# Heavy and light chain replacements against a bacterial helix-turn-helix protein

The target is a DNA-binding helix-turn-helix protein from Bacteria, and its sequence is: MNEQLKNEEFRKEWEENQPEMDIIRAMADARISQNLTQKELAERTGINQADISKLENGTRNPSLKLLKRLADGMGMDLKLVFTPKEPQNLKLAK

The starting binder, an antibody Fv with a heavy and a light variable domain, is: VH: EVQLVQSGAEVKKPGESLRISCKGSGYDFRYGGIEWVRQMPGKGLEWMGDIWTGSGFTTYSPSFQGHVTISADKSISTAYLQWSSLKASDTAMYYCARHSMKGGNAWAYWGQGTLVTVSS VL: DIVMTQTPLSLPVTPGEPASISCKSSQSLLSGGDGDNYLTWYLQKPGQSPQLLIYWASNRFSGVPDRFSGSGSGTDFTLKISRVEAEDVGVYYCQNNTYDSPTFGQGTKLEIK

Backbone model:
């Protein structure tokens, strides 16, 4: 019983943190894939280089507009995809 | 040197359409934003919205959402502000502006303005 | 949106005297942990486009005379002119220059009396 409760808490926290961690990783990877330094991206976007560093380190959360401005400076499109989860009620009933 | 050159003054009647332009030079127009600002006669500056020319995404001030359209053509380094049906209250000076490359997000570069007069 | 409030709205000044303009924001303009205040000042001289004076609350833009200075942090900001000259007449605007929805103060009209 305690092991199942720990697994559910871990799974819940893991699921809640995945989009945030994916966004941070995606931002840094996208910039690097375009052969851009943080300084070059700052010059393109008008975003302070220190703010780009903090966004890529996860110490600052971006707004949606800030994400779009970053994507614009990297020459990339930003798409937001909501993926349906599997039915959890069926899983829990077993 | 960064320059923004706007189209000339316009005199229009209510209900007419209009598109005014802002041509950028001296930088890579594929990247960065163009801001649009309204100044009604004798009034202050009002941010209307912007376009980010790499992706083409736009944002609008809530006061202007649905009232104007912002667009750009990267092939000629030009941003546009457009009305489908002008009102007398659209009489104003319109500026375009752009962030500084040295001053972060501050708008160091402004067009000369386009005066739009809408009267019957 | 962040509301920017300037005082005074009209500022008659005797030439050679100092001038001071207050700008207050409805929310802090400190960038999320960098300590920079994203507050910008512009001057619009009669018949001209706005010109950038001060960025990040206190940094003079290139070519701006050193009689102009900006100060403040968070929500309270001040533009000072140590000795007003005839060429300083016009309307001064503060601006929330954070990355999302930039907003302007109402403007302060500086006149020689």
């Amino acid at each position: 019983m305690n092991e199942q409760l720990k697994n559910e808490e871990f799974r819940k926290e893991w699921e809640e943190n995945q989009p945030e961690m994916d966004i941070i990783r995606a931002m840094a990877d996208a910039r690097i894939s375009q052969n851009l330094t943080q300084k070059e991206l700052a010059e393109r976007t008008g975003i302070n280089q220190a703010d780009i560093s903090k966004l890529e380190n996860g110490t600052r959360n971006p707004s949606l507009k800030l994400l779009k401005r970053l994507a614009d400076g990297m020459g990339m499109d930003l798409k937001l995809v909501f993926t349906p989860k599997e039915p959890q009620n069926l899983k829990l009933a077993k | 040197e960064v320059q923004l050159v706007q189209s000339g003054a316009e005199v229009k009647k209510p209900g007419e359409s209009l598109r005014i332009s802002c041509k950028g030079s001296g930088y890579d127009f594929r990247y960065g934003g163009i801001e649009w600002v309204r100044q009604m006669p004798g009034k202050g500056l009002e941010w209307m919205g912007d376009i980010w020319t790499g992706s083409g995404f736009t944002t609008y001030s809530p006061s202007f959402q649905g009232h104007v359209t912002i667009s750009a053509d990267k092939s000629i380094s030009t941003a546009y502000l457009q009305w489908s049906s002008l009102k007398a209250s659209d009489t104003a000076m319109y500026y375009c502006a752009r962030h500084s490359m040295k001053g972060g997000n501050a708008w160091a570069y402004w067009g000369q303005g386009t005066l739009v007069t809408v009267s019957s | 949106d962040i509301v920017m409030t300037q005082t005074p709205l009209s500022l008659p000044v005797t030439p050679g005297e100092p001038a001071s303009i207050s700008c207050k924001s409805s929310q802090s303009l400190l960038s999320g942990g960098d300590g920079d205040n994203y507050l910008t000042w512009y001057l619009q001289k009669p018949g001209q486009s706005p010109q950038l004076l001060i960025y990040w609350a206190s940094n003079r833009f290139s070519g701006v005379p050193d009689r102009f200075s900006g100060s403040g942090s968070g929500t309270d900001f001040t533009l000072k002119i140590s000795r007003v000259e005839a060429e300083d007449v016009g309307v001064y605007y503060c601006q929330n220059n954070t990355y999302d929805s930039p907003t302007f103060g109402q403007g302060t009209k500086l006149e020689i009396k």

Every structure here is modelled and every binding effect is computed from such models, so each outcome is a prediction and not a measurement.

1. Which label fits heavy Y31W/heavy M101P/light D34N: beneficial, detrimental or neutral? Beneficial, by prediction, and the trio becomes the current lead. In CDR-H1, heavy Tyr31 lies against target Arg44 and Gly73; Trp31 keeps both and adds Asp72 and Gly75. In CDR-H3, heavy Met101 has no lasting contact, while Pro101 rests on target Glu43. In CDR-L1, light Asp34 contacts target Lys54 but also sits near Asp51, another negative charge. Asn34 gives up the lysine and only grazes Ala50. Relief of that repulsion may help, though the step cannot divide credit among the three.

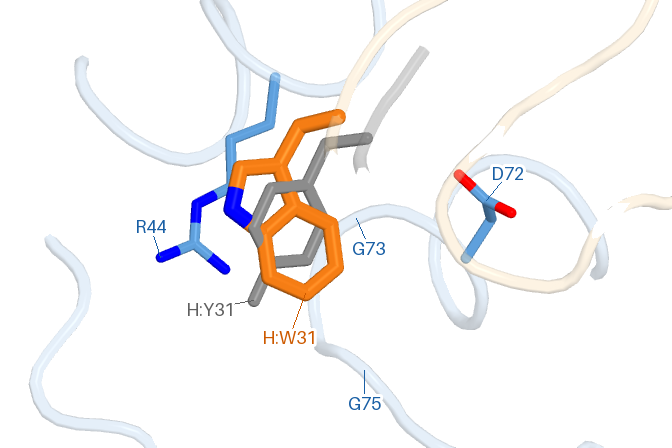
Close-up of heavy Y31W with target Arg44, Asp72, Gly73 and Gly75; the old side chain is gray, the new one orange and the target's residues blue. Here and below, any dashes link polar atoms that lie close in one sampled model; the description keeps to bonds found in a majority of the models.

2. What is the best estimate for heavy G33A/heavy F57Y/light W56S: does it strengthen, weaken or preserve binding? It weakens it greatly, by this estimate, and the current lead stays. Heavy Phe57, in CDR-H2, covers target Lys68, Arg69 and Asp72. Tyr57 keeps Lys68, loses the other two, and reaches Leu78, where its side chain hydrogen-bonds to the backbone. Light Trp56, in CDR-L2, rests on target Asn48; Ser56 touches nothing. Heavy residue 33, in CDR-H1, makes no lasting contact either way. Heavy Trp52 and Ser55 gain contacts nearby, so the contacts alone do not account for so large a predicted drop.

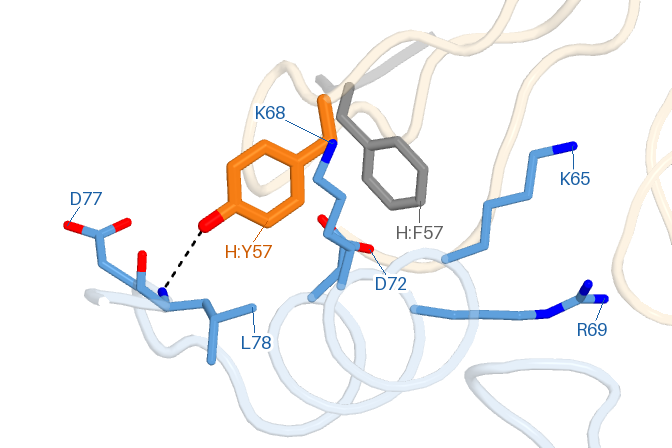
Close-up of heavy F57Y with target Lys65, Lys68, Arg69, Asp72, Asp77 and Leu78.

3. Does heavy G33A/F57Y improve binding, or is it a liability? It's a large liability, as modelled, and the current lead is unchanged. This is the previous step without the light chain replacement, so light W56S is not needed for the predicted loss. Tyr57 again exchanges target Arg69 and Asp72 for Leu78, and heavy Asn105 loses its side-chain hydrogen bond to the backbone of Gly46. Tyrosine is more polar than phenylalanine, which may suit this spot less well, but the pair leaves the blame shared between positions 33 and 57.

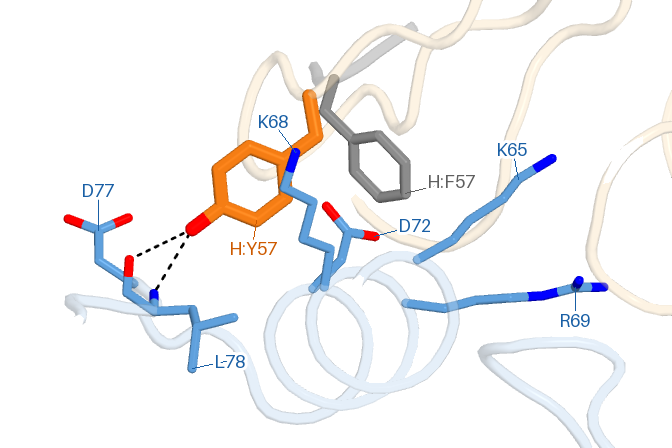
Close-up of heavy F57Y, here without a light chain replacement, with target Lys65, Lys68, Arg69, Asp72, Asp77 and Leu78.

4. Does heavy H99R/light Y99D improve binding to the target? No, it is predicted to make binding far worse, and the current lead holds. Heavy His99, in CDR-H3, sits against target Gly46. Light Tyr99, in CDR-L3, does much more: it covers Ile47, Asp51, Arg60 and Leu66, its side chain hydrogen-bonds to Asn48 and Asp51, and its own backbone bonds to Arg69. With both replaced, the model offers no placement firm enough to read new contacts from. A likely factor is that Asp99 has no ring and brings a negative charge towards target Asp51.

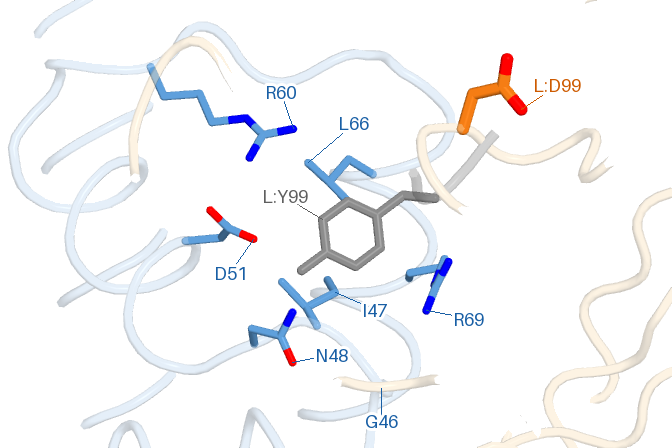
Close-up of light Y99D, with the variant laid onto the earlier design's pose, and target Gly46, Ile47, Asn48, Asp51, Arg60, Leu66 and Arg69.

5. Suppose heavy T53H/heavy N105A/light N34Y is introduced; what happens to binding? Binding is expected to decrease, and the current lead remains. In CDR-H2, heavy His53 grazes target Asp72 just as Thr53 does. In CDR-H3, the side chain of heavy Asn105 hydrogen-bonds to the backbone of Gly46 and to Asn48, while Ala105 merely brushes Gly46. In CDR-L1, light Tyr34 moves from a faint touch on Ala50 to a contact with Thr59, and neighbouring light Gly33 loses its backbone bond to Asp51. Alanine's side chain cannot hydrogen-bond, which probably contributes, though the three replacements are not separated.

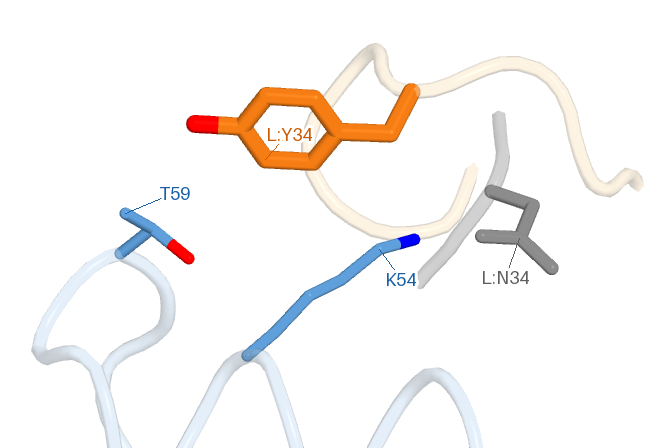
Close-up of light N34Y, with the old binder laid onto the new pose, and target Lys54 and Thr59.

6. Which label suits heavy A106F/light W56S: beneficial, detrimental or neutral? Beneficial, by prediction, and the pair is carried forward as the current lead. Neither new side chain touches the target: heavy residue 106, in CDR-H3, has no lasting contact before or after, and light Ser56 gives up Trp56's contact with Asn48. The changes appear elsewhere. Heavy Trp52 now reaches Asp72, heavy His99 reaches Thr45, and heavy Asn105 bonds to Gly46 backbone to backbone instead of through its side chain. Heavy Pro101 loses its firm contact with Glu43. The larger Phe106 may act indirectly, but the contacts do not prove it.

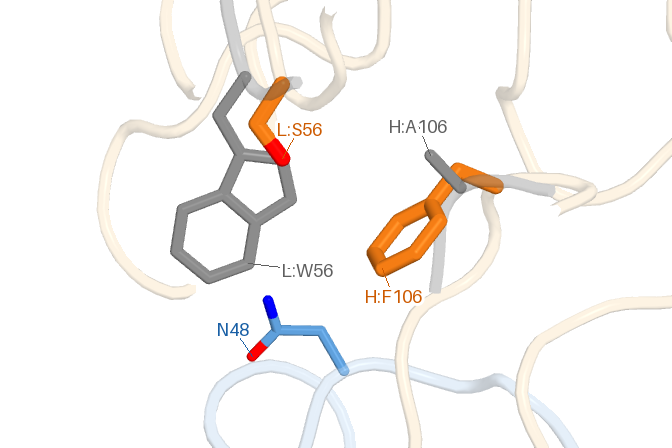
Close-up of light W56S and heavy A106F with target Asn48.

7. What is the best estimate for heavy S55H/light S31H: stronger, weaker or preserved binding? Weaker, by this estimate, so the current lead stays. In CDR-H2, heavy His55 keeps the backbone bond to target Asp72 and adds contacts with Asp72 and Asp77, including a hydrogen bond to Asp77. In CDR-L1, light Ser31 hydrogen-bonds to Asp51, whereas His31 only skims Arg60. Meanwhile heavy Asp50 loses its salt bridge with target Lys65, and heavy Thr59 loses its hydrogen bond to the same lysine. Losing that pairing of opposite charges plausibly outweighs what His55 gains.

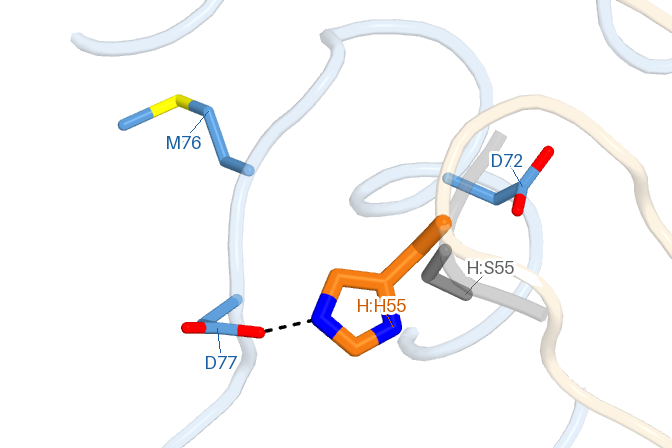
Close-up of heavy S55H with target Asp72, Met76 and Asp77.

8. Does light Y38F/Y99A improve binding, or is it a liability? It's a severe liability, as modelled, and the current lead is kept. In CDR-L1, light Tyr38 hydrogen-bonds to target Asp51 and rests on it; Phe38 lacks the hydroxyl and scarcely meets Asp51. In CDR-L3, light Tyr99 covers Ile47, Asp51 and Leu66 and hydrogen-bonds to Asn48 and Asp51. Ala99 retains only a backbone bond, now to Lys65. Losing both the ring and the hydroxyl at position 99 fits the predicted drop, but position 38 changed with it.

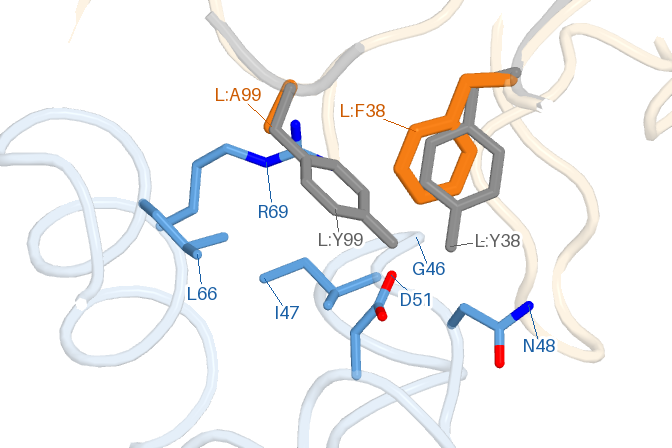
Close-up of light Y99A and light Y38F with target Gly46, Ile47, Asn48, Asp51, Leu66 and Arg69.

9. Does heavy W52N/T59D improve binding to the target? No, it is predicted to make binding far worse, and the current lead stands. Both positions are in CDR-H2. Heavy Trp52 covers target Arg69 and Asp72, and heavy Thr59 contacts and hydrogen-bonds to Lys65. The model cannot place the variant reliably, so its own contacts are unknown. An aspartate facing a lysine might look attractive on charge alone, yet the pair fails in the prediction. The small, polar Asn52 offers much less surface than tryptophan, which may be part of the reason.

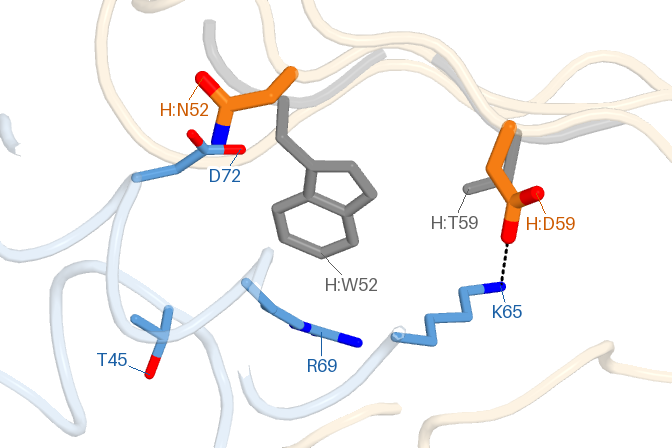
Close-up of heavy W52N and heavy T59D with target Thr45, Lys65, Arg69 and Asp72.

10. Suppose heavy G32S/G54M/H99R is introduced; what happens to binding? Binding is expected to fall sharply, and the current lead is unchanged. Heavy Gly32, in CDR-H1, shares a backbone-to-backbone hydrogen bond with target Arg44. Heavy Gly54, in CDR-H2, uses its backbone to bond to Asp72. Heavy His99, in CDR-H3, sits on Thr45 and Gly46. None of the replacements is placed with confidence. Side chains added at two glycines that work through their backbones could crowd the interface, but Arg99 arrives in the same step and may share the blame.

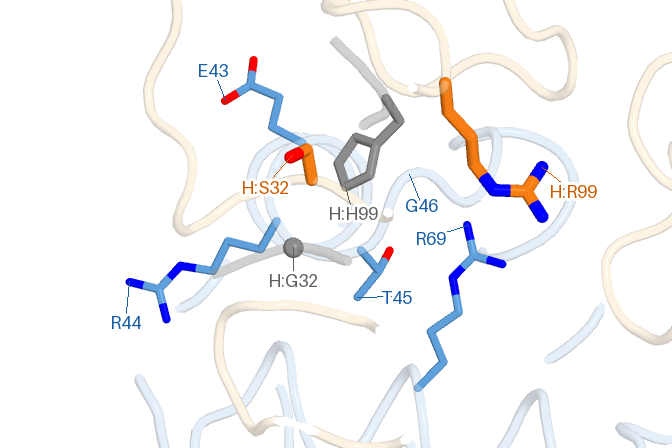
Close-up of heavy H99R and heavy G32S with target Glu43, Arg44, Thr45, Gly46 and Arg69.

11. Which label fits heavy W52E/H99K/N105H: beneficial, detrimental or neutral? Strongly detrimental, by prediction, and the current lead stays. Heavy Trp52 covers target Arg69 and Asp72, heavy His99 touches Thr45 and Gly46, and heavy Asn105 bonds to Gly46 backbone to backbone. The modelled variant has no dependable position against the target, so these contacts have no readable successors. Glu52 replaces a broad aromatic surface with a negative charge near target Asp72, a plausible source of trouble, though all three positions changed together.

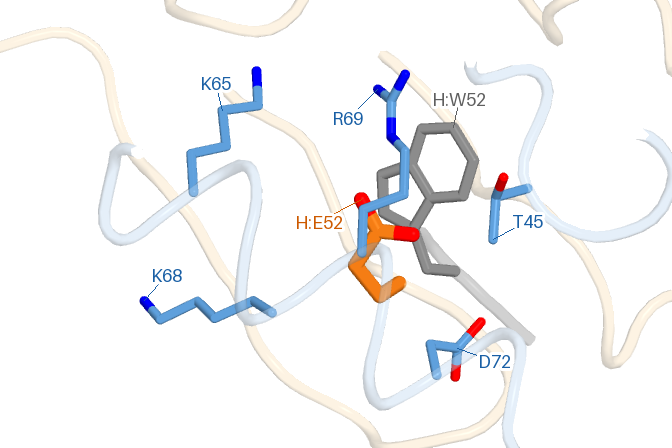
Close-up of heavy W52E with target Thr45, Lys65, Lys68, Arg69 and Asp72.

12. What is the best estimate for light S31G/N34A/Y99N: does it strengthen, weaken or preserve binding? It weakens it, by this estimate, and the current lead remains. In CDR-L1, Gly31 loses the hydrogen bond that light Ser31 makes to target Asp51, and Ala34 loses even the faint touch of Asn34 on Ala50. In CDR-L3, Asn99 holds only Leu66 out of everything light Tyr99 reaches. Asparagine is polar but has no aromatic ring, so it probably cannot cover the same surface. The share of each position stays open.

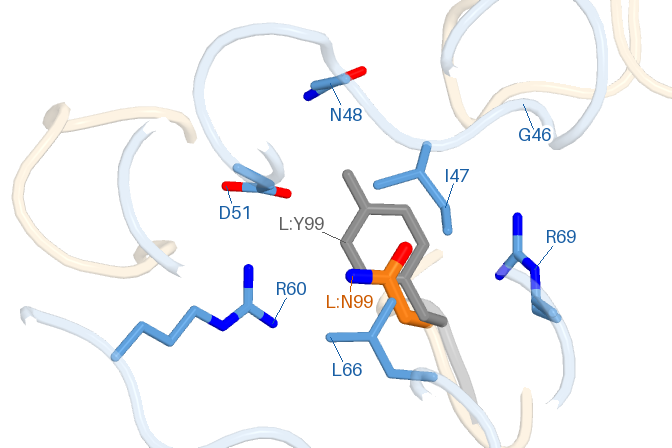
Close-up of light Y99N with target Gly46, Ile47, Asn48, Asp51, Arg60, Leu66 and Arg69.

13. Does heavy G54K/G103S improve binding, or is it a liability? It's a large liability, as modelled, so the current lead is kept. Heavy Gly54, in CDR-H2, bonds through its backbone to target Asp72, and heavy Gly103, in CDR-H3, lightly touches Ala42 and Glu43. The variant has no trustworthy placement. A positive lysine near Asp72 might be expected to help, so simple charge matching does not explain this prediction, and neither do the contacts.

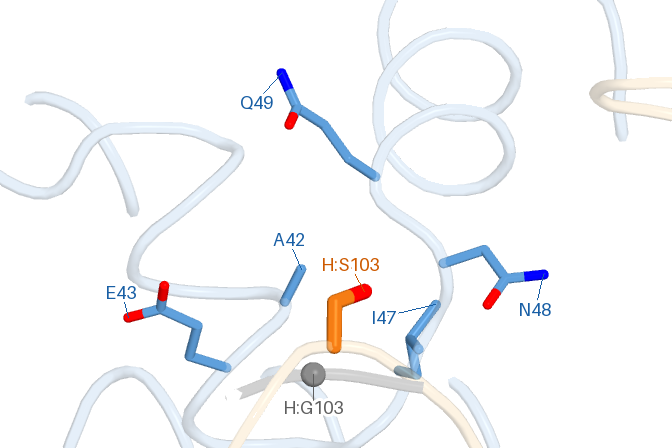
Close-up of heavy G103S with target Ala42, Glu43, Ile47, Asn48 and Gln49.

14. Does heavy W31Y/W52L/P101M improve binding to the target? No, it's predicted to be roughly neutral, and the current lead is not replaced. Heavy Tyr31 gives up Gly75 but hydrogen-bonds to target Arg44. Heavy Leu52 leaves Asp72 and lies on Lys65, Lys68 and Arg69. Heavy Met101 grazes Glu43 much as Pro101 does. Heavy Gly32 loses its backbone bond with Arg44, while heavy His99 gains a side-chain bond to the backbone of Thr45. Gains and losses seem to offset each other, and leucine, still bulky and nonpolar, appears tolerable at position 52.

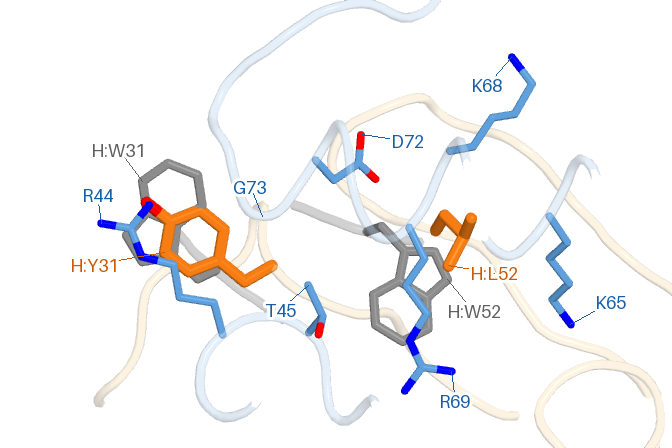
Close-up of heavy W31Y and heavy W52L with target Arg44, Thr45, Lys65, Lys68, Arg69, Asp72 and Gly73.

15. Suppose heavy W31Y/F57L/N105K is introduced; what happens to binding? Binding is expected to decrease greatly, and the current lead holds. Heavy Trp31 lies on target Arg44, Asp72, Gly73 and Gly75, heavy Phe57 on Lys68, Arg69 and Asp72, and heavy Asn105 bonds to Gly46 backbone to backbone. The variant cannot be placed with confidence. Because W31Y also belongs to the neutral trio just before, suspicion leans towards F57L and N105K. Leucine is nonpolar but lacks phenylalanine's ring, which may matter here.

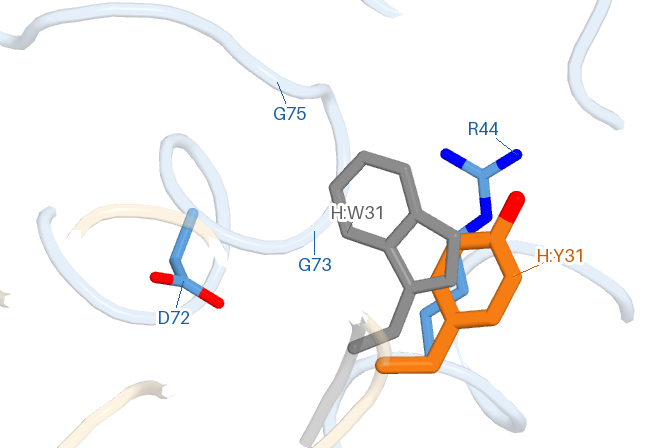
Close-up of heavy W31Y, with the variant laid onto the earlier design's pose, and target Arg44, Asp72, Gly73 and Gly75.

16. Which label suits heavy F57Q/heavy G103Y/light S31Y: beneficial, detrimental or neutral? Strongly detrimental, by prediction, and the current lead stays. Heavy Gln57 keeps target Lys68 but loses Arg69 and Asp72, and heavy Tyr103 loses Gly103's light touch on Ala42 and Glu43. Light Tyr31 actually gains, lying on Asp51 and Arg60 and hydrogen-bonding to Arg60. Elsewhere, heavy Thr59 loses its bond to Lys65 and heavy His99 its contact with Thr45. Swapping an aromatic ring for a polar chain at position 57 is a reasonable suspect, not an isolated cause.

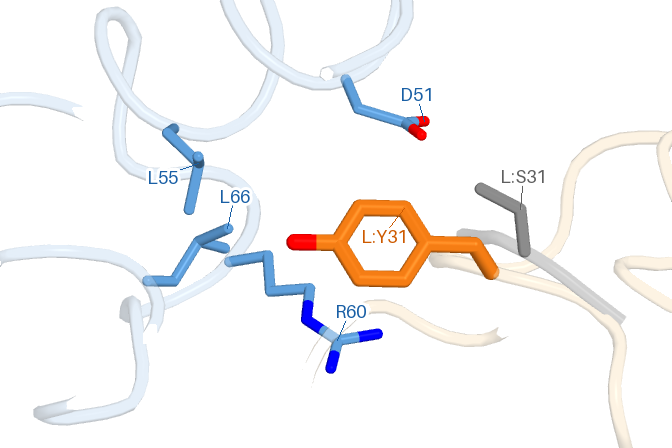
Close-up of light S31Y with target Asp51, Leu55, Arg60 and Leu66.

17. What is the best estimate for heavy D28N/G33A/W52L: stronger, weaker or preserved binding? Stronger, by this estimate, and the trio becomes the current lead. Heavy residue 28, in CDR-H1, touches nothing before or after, and heavy Ala33 just reaches target Arg69. Heavy Leu52 again exchanges Asp72 for Lys65 and Lys68 while keeping Arg69. Heavy Phe57 adds Lys65, heavy His99 hydrogen-bonds to the backbone of Arg44, and light Gly32 gains a backbone bond to Lys54. Heavy Trp31 loses Asp72 and Gly75, and heavy Gly32 its bond with Arg44. Leucine's nonpolar bulk may suit this patch, but the credit is shared. G33A, also part of the failed pair with F57Y, is evidently tolerable in this setting.

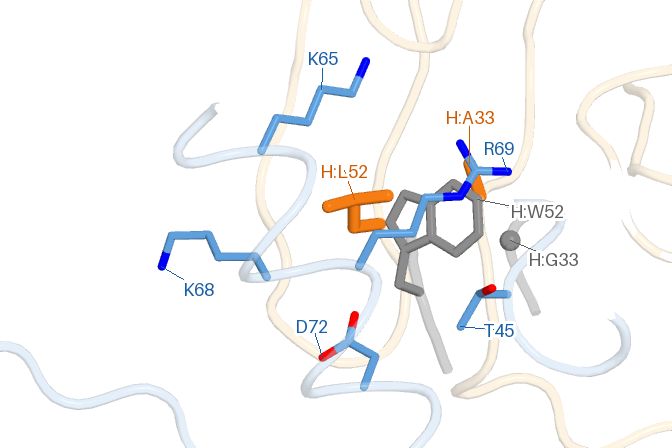
Close-up of heavy W52L and heavy G33A with target Thr45, Lys65, Lys68, Arg69 and Asp72.

This last lead is the best design overall, predicted to bind far better than the start, with moderate confidence in its interface: VH: EVQLVQSGAEVKKPGESLRISCKGSGYNFRWGAIEWVRQMPGKGLEWMGDILTGSGFTTYSPSFQGHVTISADKSISTAYLQWSSLKASDTAMYYCARHSPKGGNFWAYWGQGTLVTVSS VL: DIVMTQTPLSLPVTPGEPASISCKSSQSLLSGGNGDNYLTWYLQKPGQSPQLLIYSASNRFSGVPDRFSGSGSGTDFTLKISRVEAEDVGVYYCQNNTYDSPTFGQGTKLEIK

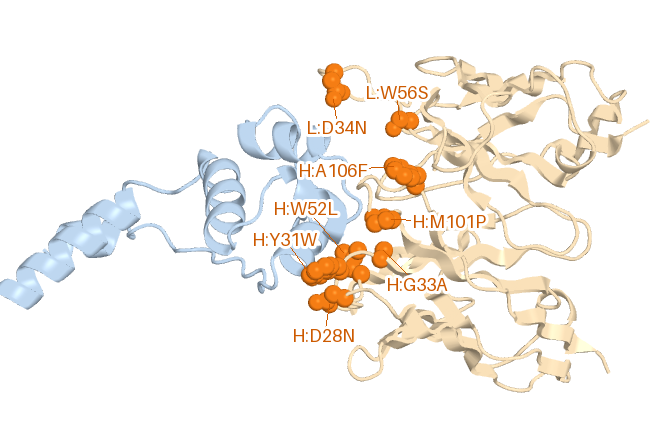
The whole final complex, with the target pale blue, the binder pale orange and the side chains that differ from the start shown as orange spheres.

What does this target want from a binder? On the light chain, the predictions favor tyrosine at 99, which reaches Ile47, Asn48, Asp51 and Leu66 at once; aspartate, alanine and asparagine all do worse there, always alongside other replacements. Tyr38 supports it by hydrogen-bonding to Asp51 and Arg60. Near Asp51, a neutral residue at light 34 looks safer than a negative one, while light Trp56 seems dispensable.

On the heavy chain, CDR-H2 meets a positive patch of Lys65, Lys68 and Arg69. Asp50 pairs with Lys65 there, and Thr59 hydrogen-bonds to it. Position 52 favors a bulky nonpolar side chain: tryptophan and leucine both serve, whereas asparagine and glutamate appear in failed sets. Position 57 favors phenylalanine, since tyrosine, leucine and glutamine each accompany large predicted losses. Gly54 is best left alone, as both methionine and lysine coincide with failure.

In CDR-H3, the predictions favor keeping His99 and Asn105 against the loop around Gly46. Arginine or lysine at 99, and alanine, histidine or lysine at 105, come only with losses. In CDR-H1, an aromatic residue at 31 suits Arg44, with tryptophan and tyrosine both acceptable. Most of these lessons rest on combined replacements, so they are best read as preferences to test one position at a time.